# Designing a minibinder against a branched-chain amino acid aminotransferase

The target was the branched-chain amino acid aminotransferase from Nonlabens.

Target sequence: MKHLFALIFITLTIVGCRDAQENDETPAVNEDQLEEVAFTNYGDDVTADSYIKSGDLTYLFSQLKPNDTVNVKVRTVINEVCAKKGCWIEVPVGDDQSARVTFKDYGFFLPKNSQGKEVVLSGKAFKSVTSVEDARHYAMDGGKSQEEINDITEDQITLSIVADGALVETYEGADVFVPAPAEESE

Starting binder: QDLPSEPEMYLAIQVVYPEFRGDEAATREYLRLKIEMLEYDLDDPEFAEARREMERYRREHLGGQ

Predicted complex (target, then binder):
Amino acid sequence: MKHLFALIFITLTIVGCRDAQENDETPAVNEDQLEEVAFTNYGDDVTADSYIKSGDLTYLFSQLKPNDTVNVKVRTVINEVCAKKGCWIEVPVGDDQSARVTFKDYGFFLPKNSQGKEVVLSGKAFKSVTSVEDARHYAMDGGKSQEEINDITEDQITLSIVADGALVETYEGADVFVPAPAEESE
Amino acid sequence: QDLPSEPEMYLAIQVVYPEFRGDEAATREYLRLKIEMLEYDLDDPEFAEARREMERYRREHLGGQ
Repeated sequence: MKHLFALIFITLTIVGCRDAQENDETPAVNEDQLEEVAFTNYGDDVTADSYIKSGDLTYLFSQLKPNDTVNVKVRTVINEVCAKKGCWIEVPVGDDQSARVTFKDYGFFLPKNSQGKEVVLSGKAFKSVTSVEDARHYAMDGGKSQEEINDITEDQITLSIVADGALVETYEGADVFVPAPAEESE
Repeated sequence: QDLPSEPEMYLAIQVVYPEFRGDEAATREYLRLKIEMLEYDLDDPEFAEARREMERYRREHLGGQ
């Protein structure tokens, strides 16, 4: 029956369209579409807007002179968290580089188990350079062997961000510590 | 300790508080207070006290501004 296929197709289409009409009305809620990831705020208030991404950090750091700073808001992923206190994280900076992120005055910390979570960081970016001479001196003071000291042959550059606030992807079981209030007198 | 290097922490202080630039003695004292604070566990009452001392030093040194 050649026309039986057409009736079946029309019937399925009508049923599909009816169900799609009732259950598939998708009002475009513009604000919710802009913030599909829930964030928890740490430190100063940060908004999940007007941020750059990890690829933009590559260019930003390439233009920085030593001891210069630039204000930054970046959305990226937490690659590593200090396991002991959560007092620093590492984030990607393209070209297989990482930035070390610390927190202003250590007035806040990120969850120790936040590796792999999205983060929006607000703060200042800078580079630090440790000369070969200074790096060898620090290694010597730290009790490193002569072989270890001799292996230090180039200046050490650290890409750094000091954050005044952060948004971390909200997740179940976040392991964050809230320090005791600083104004407490003893 | 899994702290950032002292040169990195030194520079971060002057990045956050540019008033420390050109004052190596004050920057190193603030750094010393910060390292001392970070030796405490975060839930130790001494952590909050050390942070308060660090913040007091900054306020007083930066001209009571």

None of these binders was made or tested, so all structures and binding effects are predictions.

## The first two helices

The first candidate introduced Val16Ala, Thr27Ile and Lys34Met into the binder. Val16 had rested against target Lys104 and Val162, Lys34 had touched target Tyr106, and Thr27 had no lasting contact. The calculation strongly favored this candidate, which became the baseline, the design on which further mutations were made. Ala16 kept target Lys104, while binder Ala12 and Val15 took over target Val162. Met34 touched target Asp105 and Tyr106. The smaller alanine may have let helix 1 settle better, although no mutation could be credited alone.

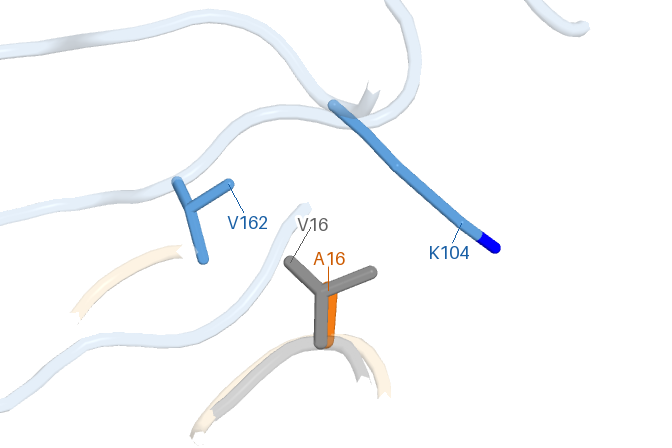
Val16Ala beside target Lys104 and Val162, with the old side chain gray, the new one orange and target residues blue. Here and below, any dashes link polar atoms that lie close in one sampled model; the discussion ignores those that don't recur across predictions.

Met34Phe and Arg51Lys came next. Met34 had lain against target Asp105 and Tyr106, and Arg51, in helix 3, had grazed target Pro179 and Ala180. The pair was strongly disfavored. Phe34 kept only target Tyr106, Lys51 brushed target Tyr106 and Gly107, and binder Tyr30 lost its hydrogen bond to target Asp105. A rigid ring perhaps fitted less well than flexible methionine.

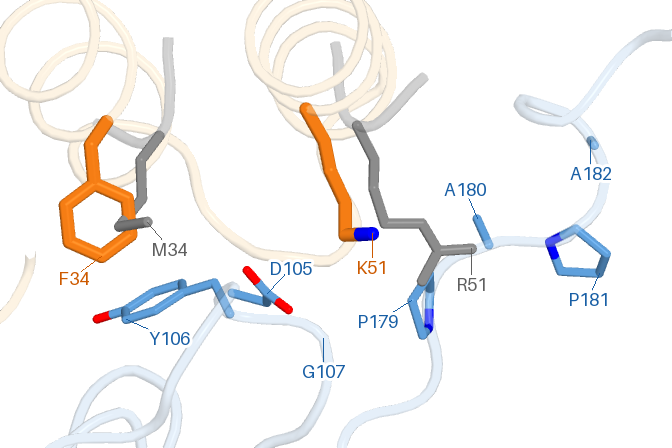
Arg51Lys and Met34Phe with target Asp105, Tyr106, Gly107, Pro179 and Ala180.

Leu3Ala and Glu8Met changed a loop residue that had lightly touched target Cys87 and Trp88, and a helix 1 residue that had formed a salt bridge with target Arg100. The calculation disfavored them by a wide margin. Ala3 made no stable contact, and Met8 still lay against target Arg100 but could not pair with its charge, a likely cost.

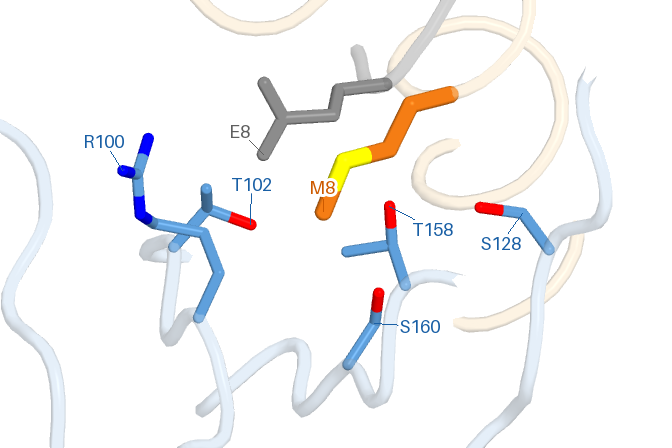
Glu8Met near target Arg100, Thr102 and Ser160.

Val15Ile was paired with Phe47Val. Val15, in helix 1, had nestled among target Thr69, Lys124, Phe126 and Val162, while Phe47, in helix 3, had met target Phe177 and Pro179. This candidate was heavily disfavored. Ile15 kept the same partners but Val47 lost its own, suggesting that valine was too short for that nonpolar patch.

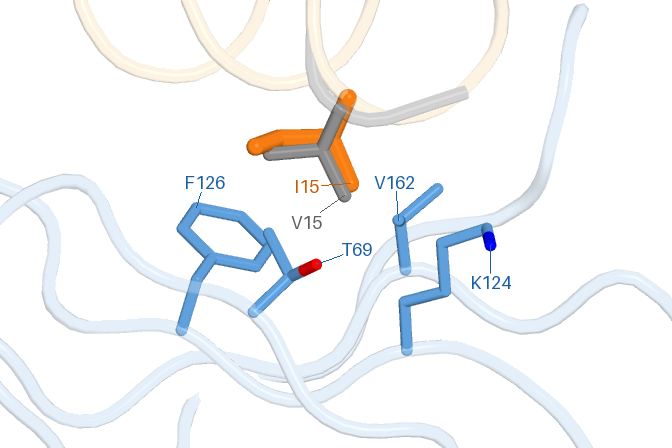
Val15Ile among target Thr69, Lys124, Phe126 and Val162.

Leu11Tyr, Tyr17Glu and Pro18Tyr altered helix 1 and the following loop. Leu11 had contacted target Phe126 and Ser128, Tyr17 had touched target Lys104 and hydrogen-bonded to target Asp105, and Pro18 had grazed target Lys124. The calculation strongly disfavored the set. The binder could not be placed reliably, so no contacts were available to explain why.

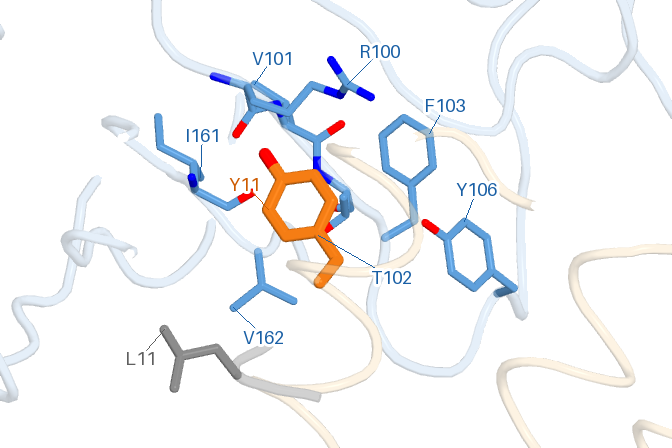
Leu11Tyr, overlaid on the baseline pose, with target Arg100, Thr102, Tyr106 and Val162.

Leu11Phe changed the same neighbor of target Phe126 and Ser128, while Arg58His replaced a helix 3 residue salt-bridged to target Asp105. This candidate was neither favored nor disfavored. Phe11 additionally reached target Val129, and His58 left the interface. Either the gain offset the loss, or neither mattered much.

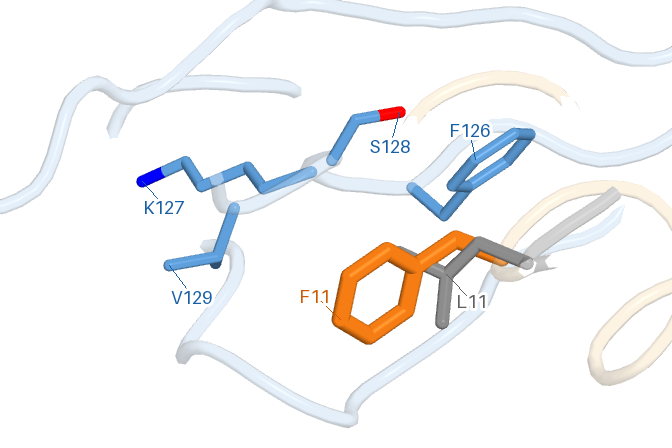
Leu11Phe beside target Phe126, Ser128 and Val129.

## Around target Lys85, Asp105 and Phe109

Ala16Val restored the starting residue beside target Lys104, and Leu38Ala shortened a helix 2 side chain that had lain against target Tyr106 and Phe109. Together they were strongly disfavored. Ala38 lost both aromatic partners, though its backbone hydrogen-bonded to target Lys85. Val16 regained target Val162 as binder Ala12 lost it. Both reduced nonpolar packing and crowding along helix 1 were plausible causes.

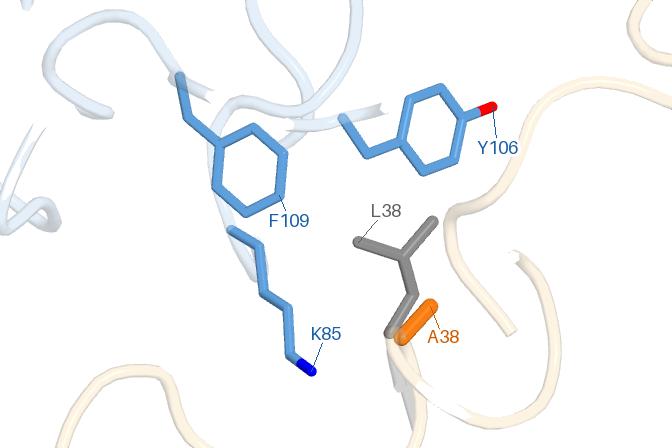
Leu38Ala with target Lys85, Tyr106 and Phe109.

Leu38Val and Phe47Leu shrank the side chains that had met target Tyr106 and Phe109, and target Phe177 and Pro179, respectively. The calculation heavily disfavored this pair. Val38 kept target Tyr106 and gained a backbone hydrogen bond to target Lys85 but missed target Phe109, while Leu47 only skimmed target Phe177. Being hydrophobic was apparently not enough without sufficient reach.

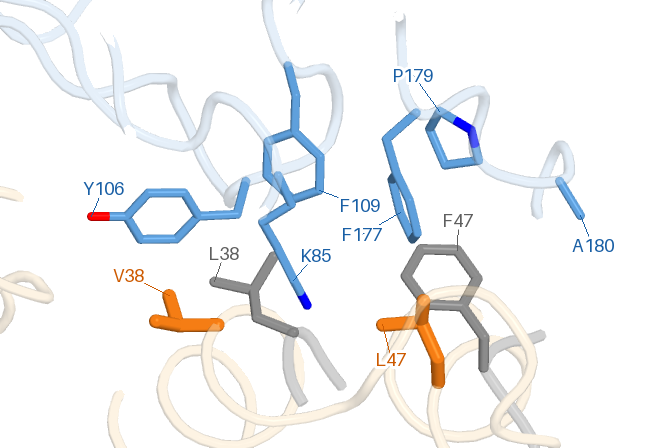
Leu38Val and Phe47Leu with target Tyr106, Phe109, Phe177 and Pro179.

Tyr17Asp and Ala48Leu replaced the loop residue lying on target Lys104 and Asp105 and a helix 3 residue touching target Ala182. The calculation showed no real preference between this candidate and the baseline. Asp17 formed a salt bridge with target Lys104 but sat near the like charge of target Asp105, so attraction and repulsion may have cancelled. Leu48 touched target Ala180.

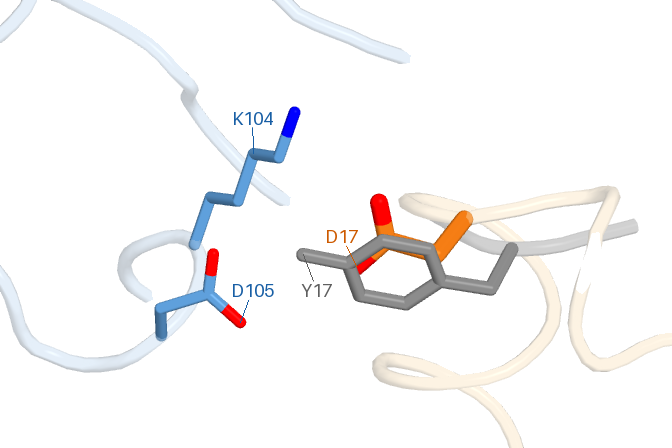
Tyr17Asp beside target Lys104 and Asp105.

Another candidate combined Gln1Thr, Leu3Ala and Tyr30Trp. Gln1 and Leu3 had both brushed target Trp88, and Tyr30, in helix 2, had hydrogen-bonded to target Asp105. It was strongly disfavored. Thr1 and Ala3 made only glancing contacts. Trp30 touched target Asp105 without the hydrogen bond, and binder Arg58 lost its salt bridge there. Since that bridge had been lost before at no net cost, the missing hydroxyl or the shortened residue 3 seemed likelier causes.

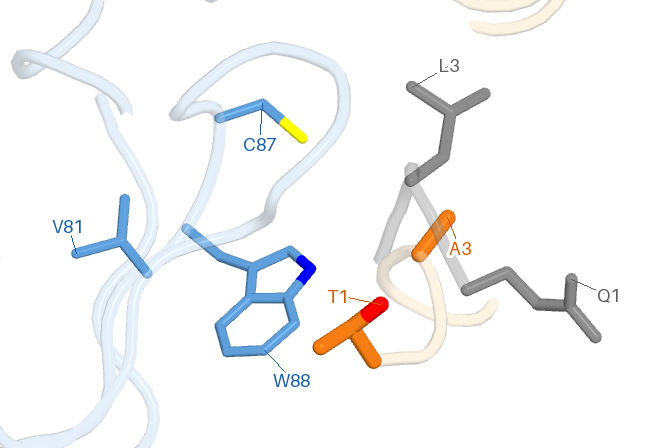
Leu3Ala and Gln1Thr near target Val81, Cys87 and Trp88.

Arg21Lys, Asp41Glu and Phe47Met followed. The loop residues Arg21 and Asp41 had grazed target Asn67 and Lys85, respectively, and Phe47 had rested on target Phe177 and Pro179. The calculation was essentially indifferent. Lys21 had no lasting contact, Glu41 still grazed target Lys85, and Met47 reached target Phe109 and Phe177. Long, nonpolar methionine probably stood in for the ring in a way valine and leucine had not.

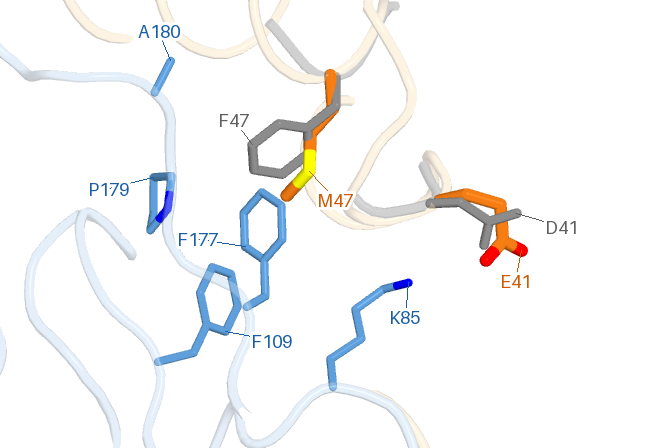
Phe47Met and Asp41Glu with target Lys85, Phe109, Phe177 and Pro179.

## The binder's N-terminal region and third helix

Gln1Leu and Glu8Trp replaced a faint contact with target Trp88 and the charge partner of target Arg100. This candidate was disfavored by a large margin, and no dependable binding geometry emerged. Exchanging the salt bridge for a bulky neutral ring was a possible reason.

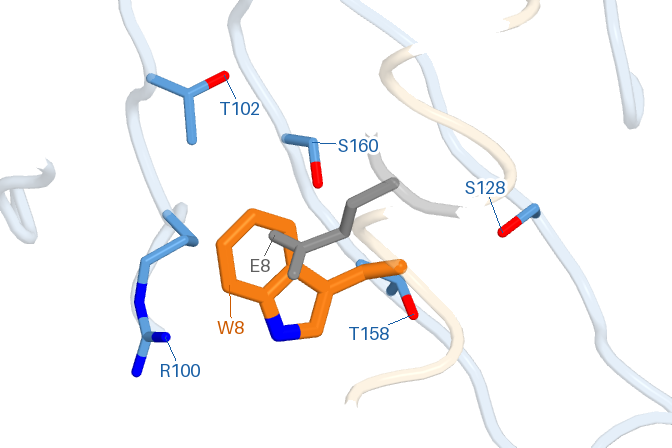
Glu8Trp with target Arg100, Ser128 and Ser160.

Leu3Trp, Pro18Tyr and Tyr30Asn came together. Leu3 had skimmed target Cys87 and Trp88, Pro18 had skimmed target Lys124, and Tyr30 had hydrogen-bonded to target Asp105. The calculation strongly disfavored them and left the binder's position uncertain. Asparagine may have been too short to keep the hydrogen bond, but the new aromatic rings could equally have interfered.

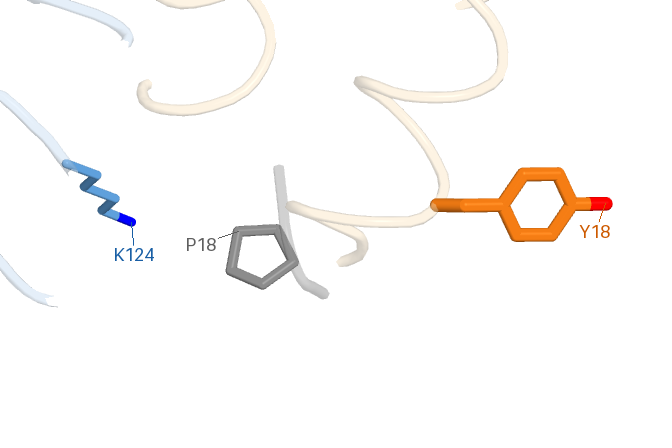
Pro18Tyr, overlaid on the baseline pose, beside target Lys124.

Ala12Ser changed a helix 1 residue resting on target Val162, and Glu39Lys reversed a helix 2 charge that had no stable target partner. The pair was disfavored, though not drastically. Ser12 only brushed target Thr102, Tyr106 and Val162, binder Leu11 lost target Phe126, and Lys39 stayed out of contact. A hydroxyl probably suited this nonpolar spot poorly.

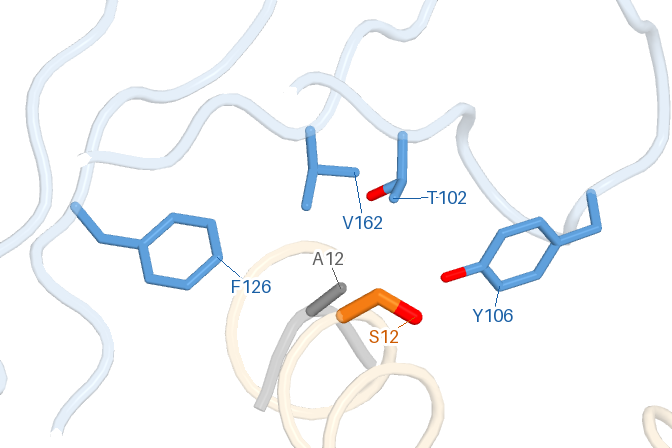
Ala12Ser among target Thr102, Tyr106, Phe126 and Val162.

Phe47Glu, Met54His and Arg58Gln all lay in helix 3. Phe47 had contacted target Phe177 and Pro179, while Met54 had grazed target Asp105 and Arg58 had paired with its charge. The calculation heavily disfavored this candidate. It gave no trustworthy placement, but a carboxylate facing a nonpolar patch was a reasonable suspect.

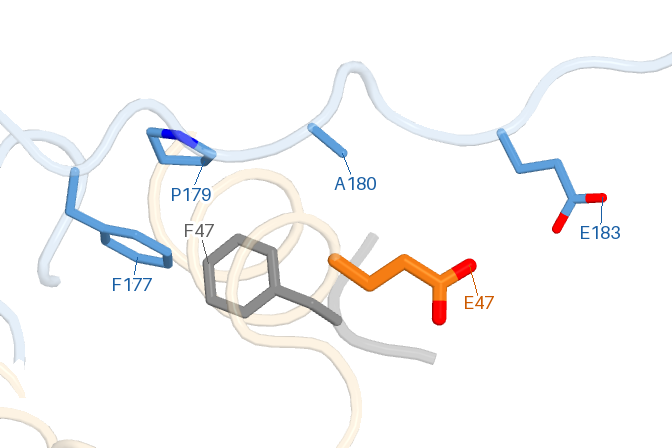
Phe47Glu, overlaid on the baseline pose, with target Phe177, Pro179 and Glu183.

Leu3Met, Pro4Phe and Glu8Ser reworked the N-terminal region. Leu3 had lightly touched target Cys87 and Trp88, Pro4 had sat against target Trp88 and Thr102, and Glu8 had paired with target Arg100. The combination was strongly disfavored. Met3 lost contact, Phe4 kept only target Trp88, and Ser8 merely grazed target Ser128. Every replacement of Glu8 had fared badly, which pointed to the salt bridge, although each came with other mutations.

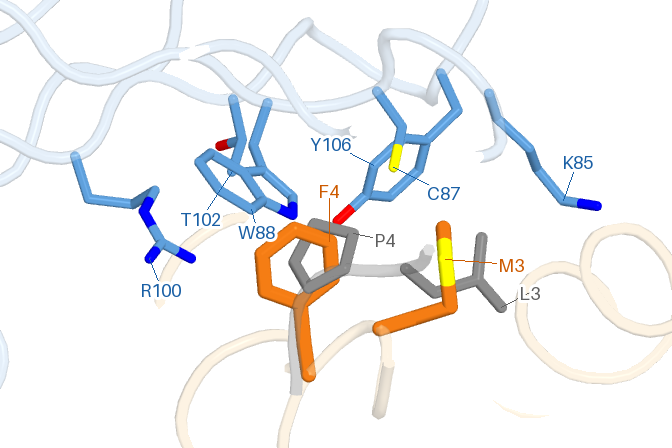
Pro4Phe and Leu3Met near target Cys87, Trp88 and Thr102.

Pro7Arg and Met54Lys replaced a helix 1 residue lying on target Tyr138 and a helix 3 residue just touching target Asp105. The calculation favored this candidate, and it became the baseline. Arg7 hydrogen-bonded to the backbone of target Val129, and Lys54 to that of target Asp105. Binder Asp2 also regained a backbone hydrogen bond to target Trp88, but many disfavored candidates had that too. Long donors reaching backbone carbonyls were the likelier explanation, with each mutation's share unresolved.

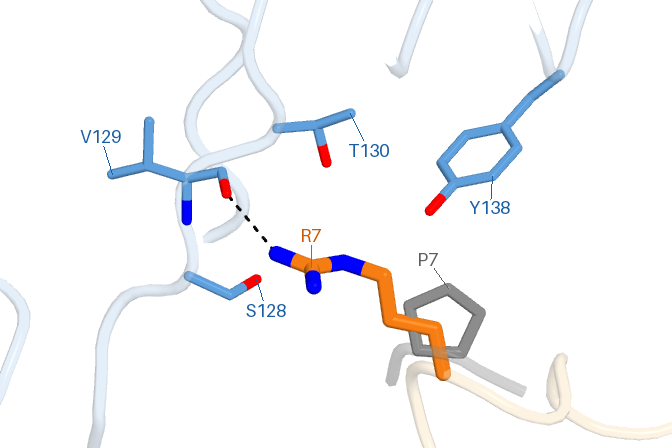
Pro7Arg with target Ser128, Val129, Thr130 and Tyr138.

## The whole interface

The best design carried Pro7Arg, Val16Ala, Thr27Ile, Lys34Met and Met54Lys. The calculation strongly favored it over the starting binder and modelled its interface with confidence.

Final binder: QDLPSEREMYLAIQVAYPEFRGDEAAIREYLRLMIEMLEYDLDDPEFAEARREKERYRREHLGGQ

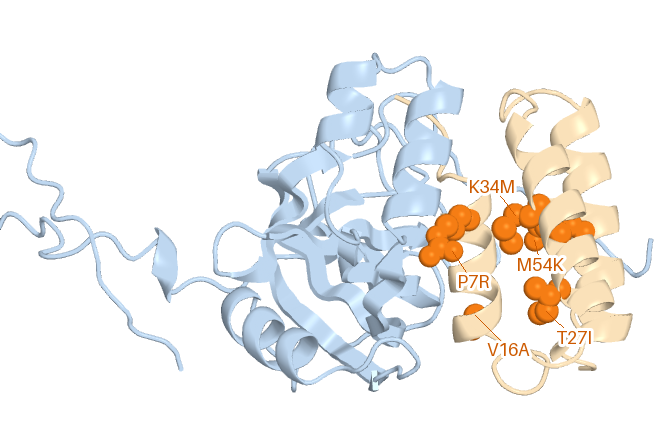
The final complex, with the target pale blue, the binder pale orange and side chains that differ from the start as orange spheres.

Because mutations always came in groups, the lessons for single positions were inferences. Along helix 1, the predictions favored glutamate at binder position 8 opposite target Arg100, nonpolar side chains at 11 and 15 against target Phe126, and small alanines at 12 and 16. Against target Tyr106, Phe109 and Phe177, they favored hydrophobic binder residues with enough reach: methionine at 34, leucine at 38, and phenylalanine or methionine at 47. Around this packing, they favored binder Tyr30 hydrogen-bonded to target Asp105, and long donors at 7 and 54 directed at the target's backbone.

The predictions disfavored candidates that removed the binder's charge at 8, made 12 polar, replaced Tyr30, put a ring at 34, shortened 38, or placed a branched aliphatic or acidic residue at 47. Candidates that changed Leu3 or Pro18 were also consistently disfavored, although the light contacts of those residues did not explain why.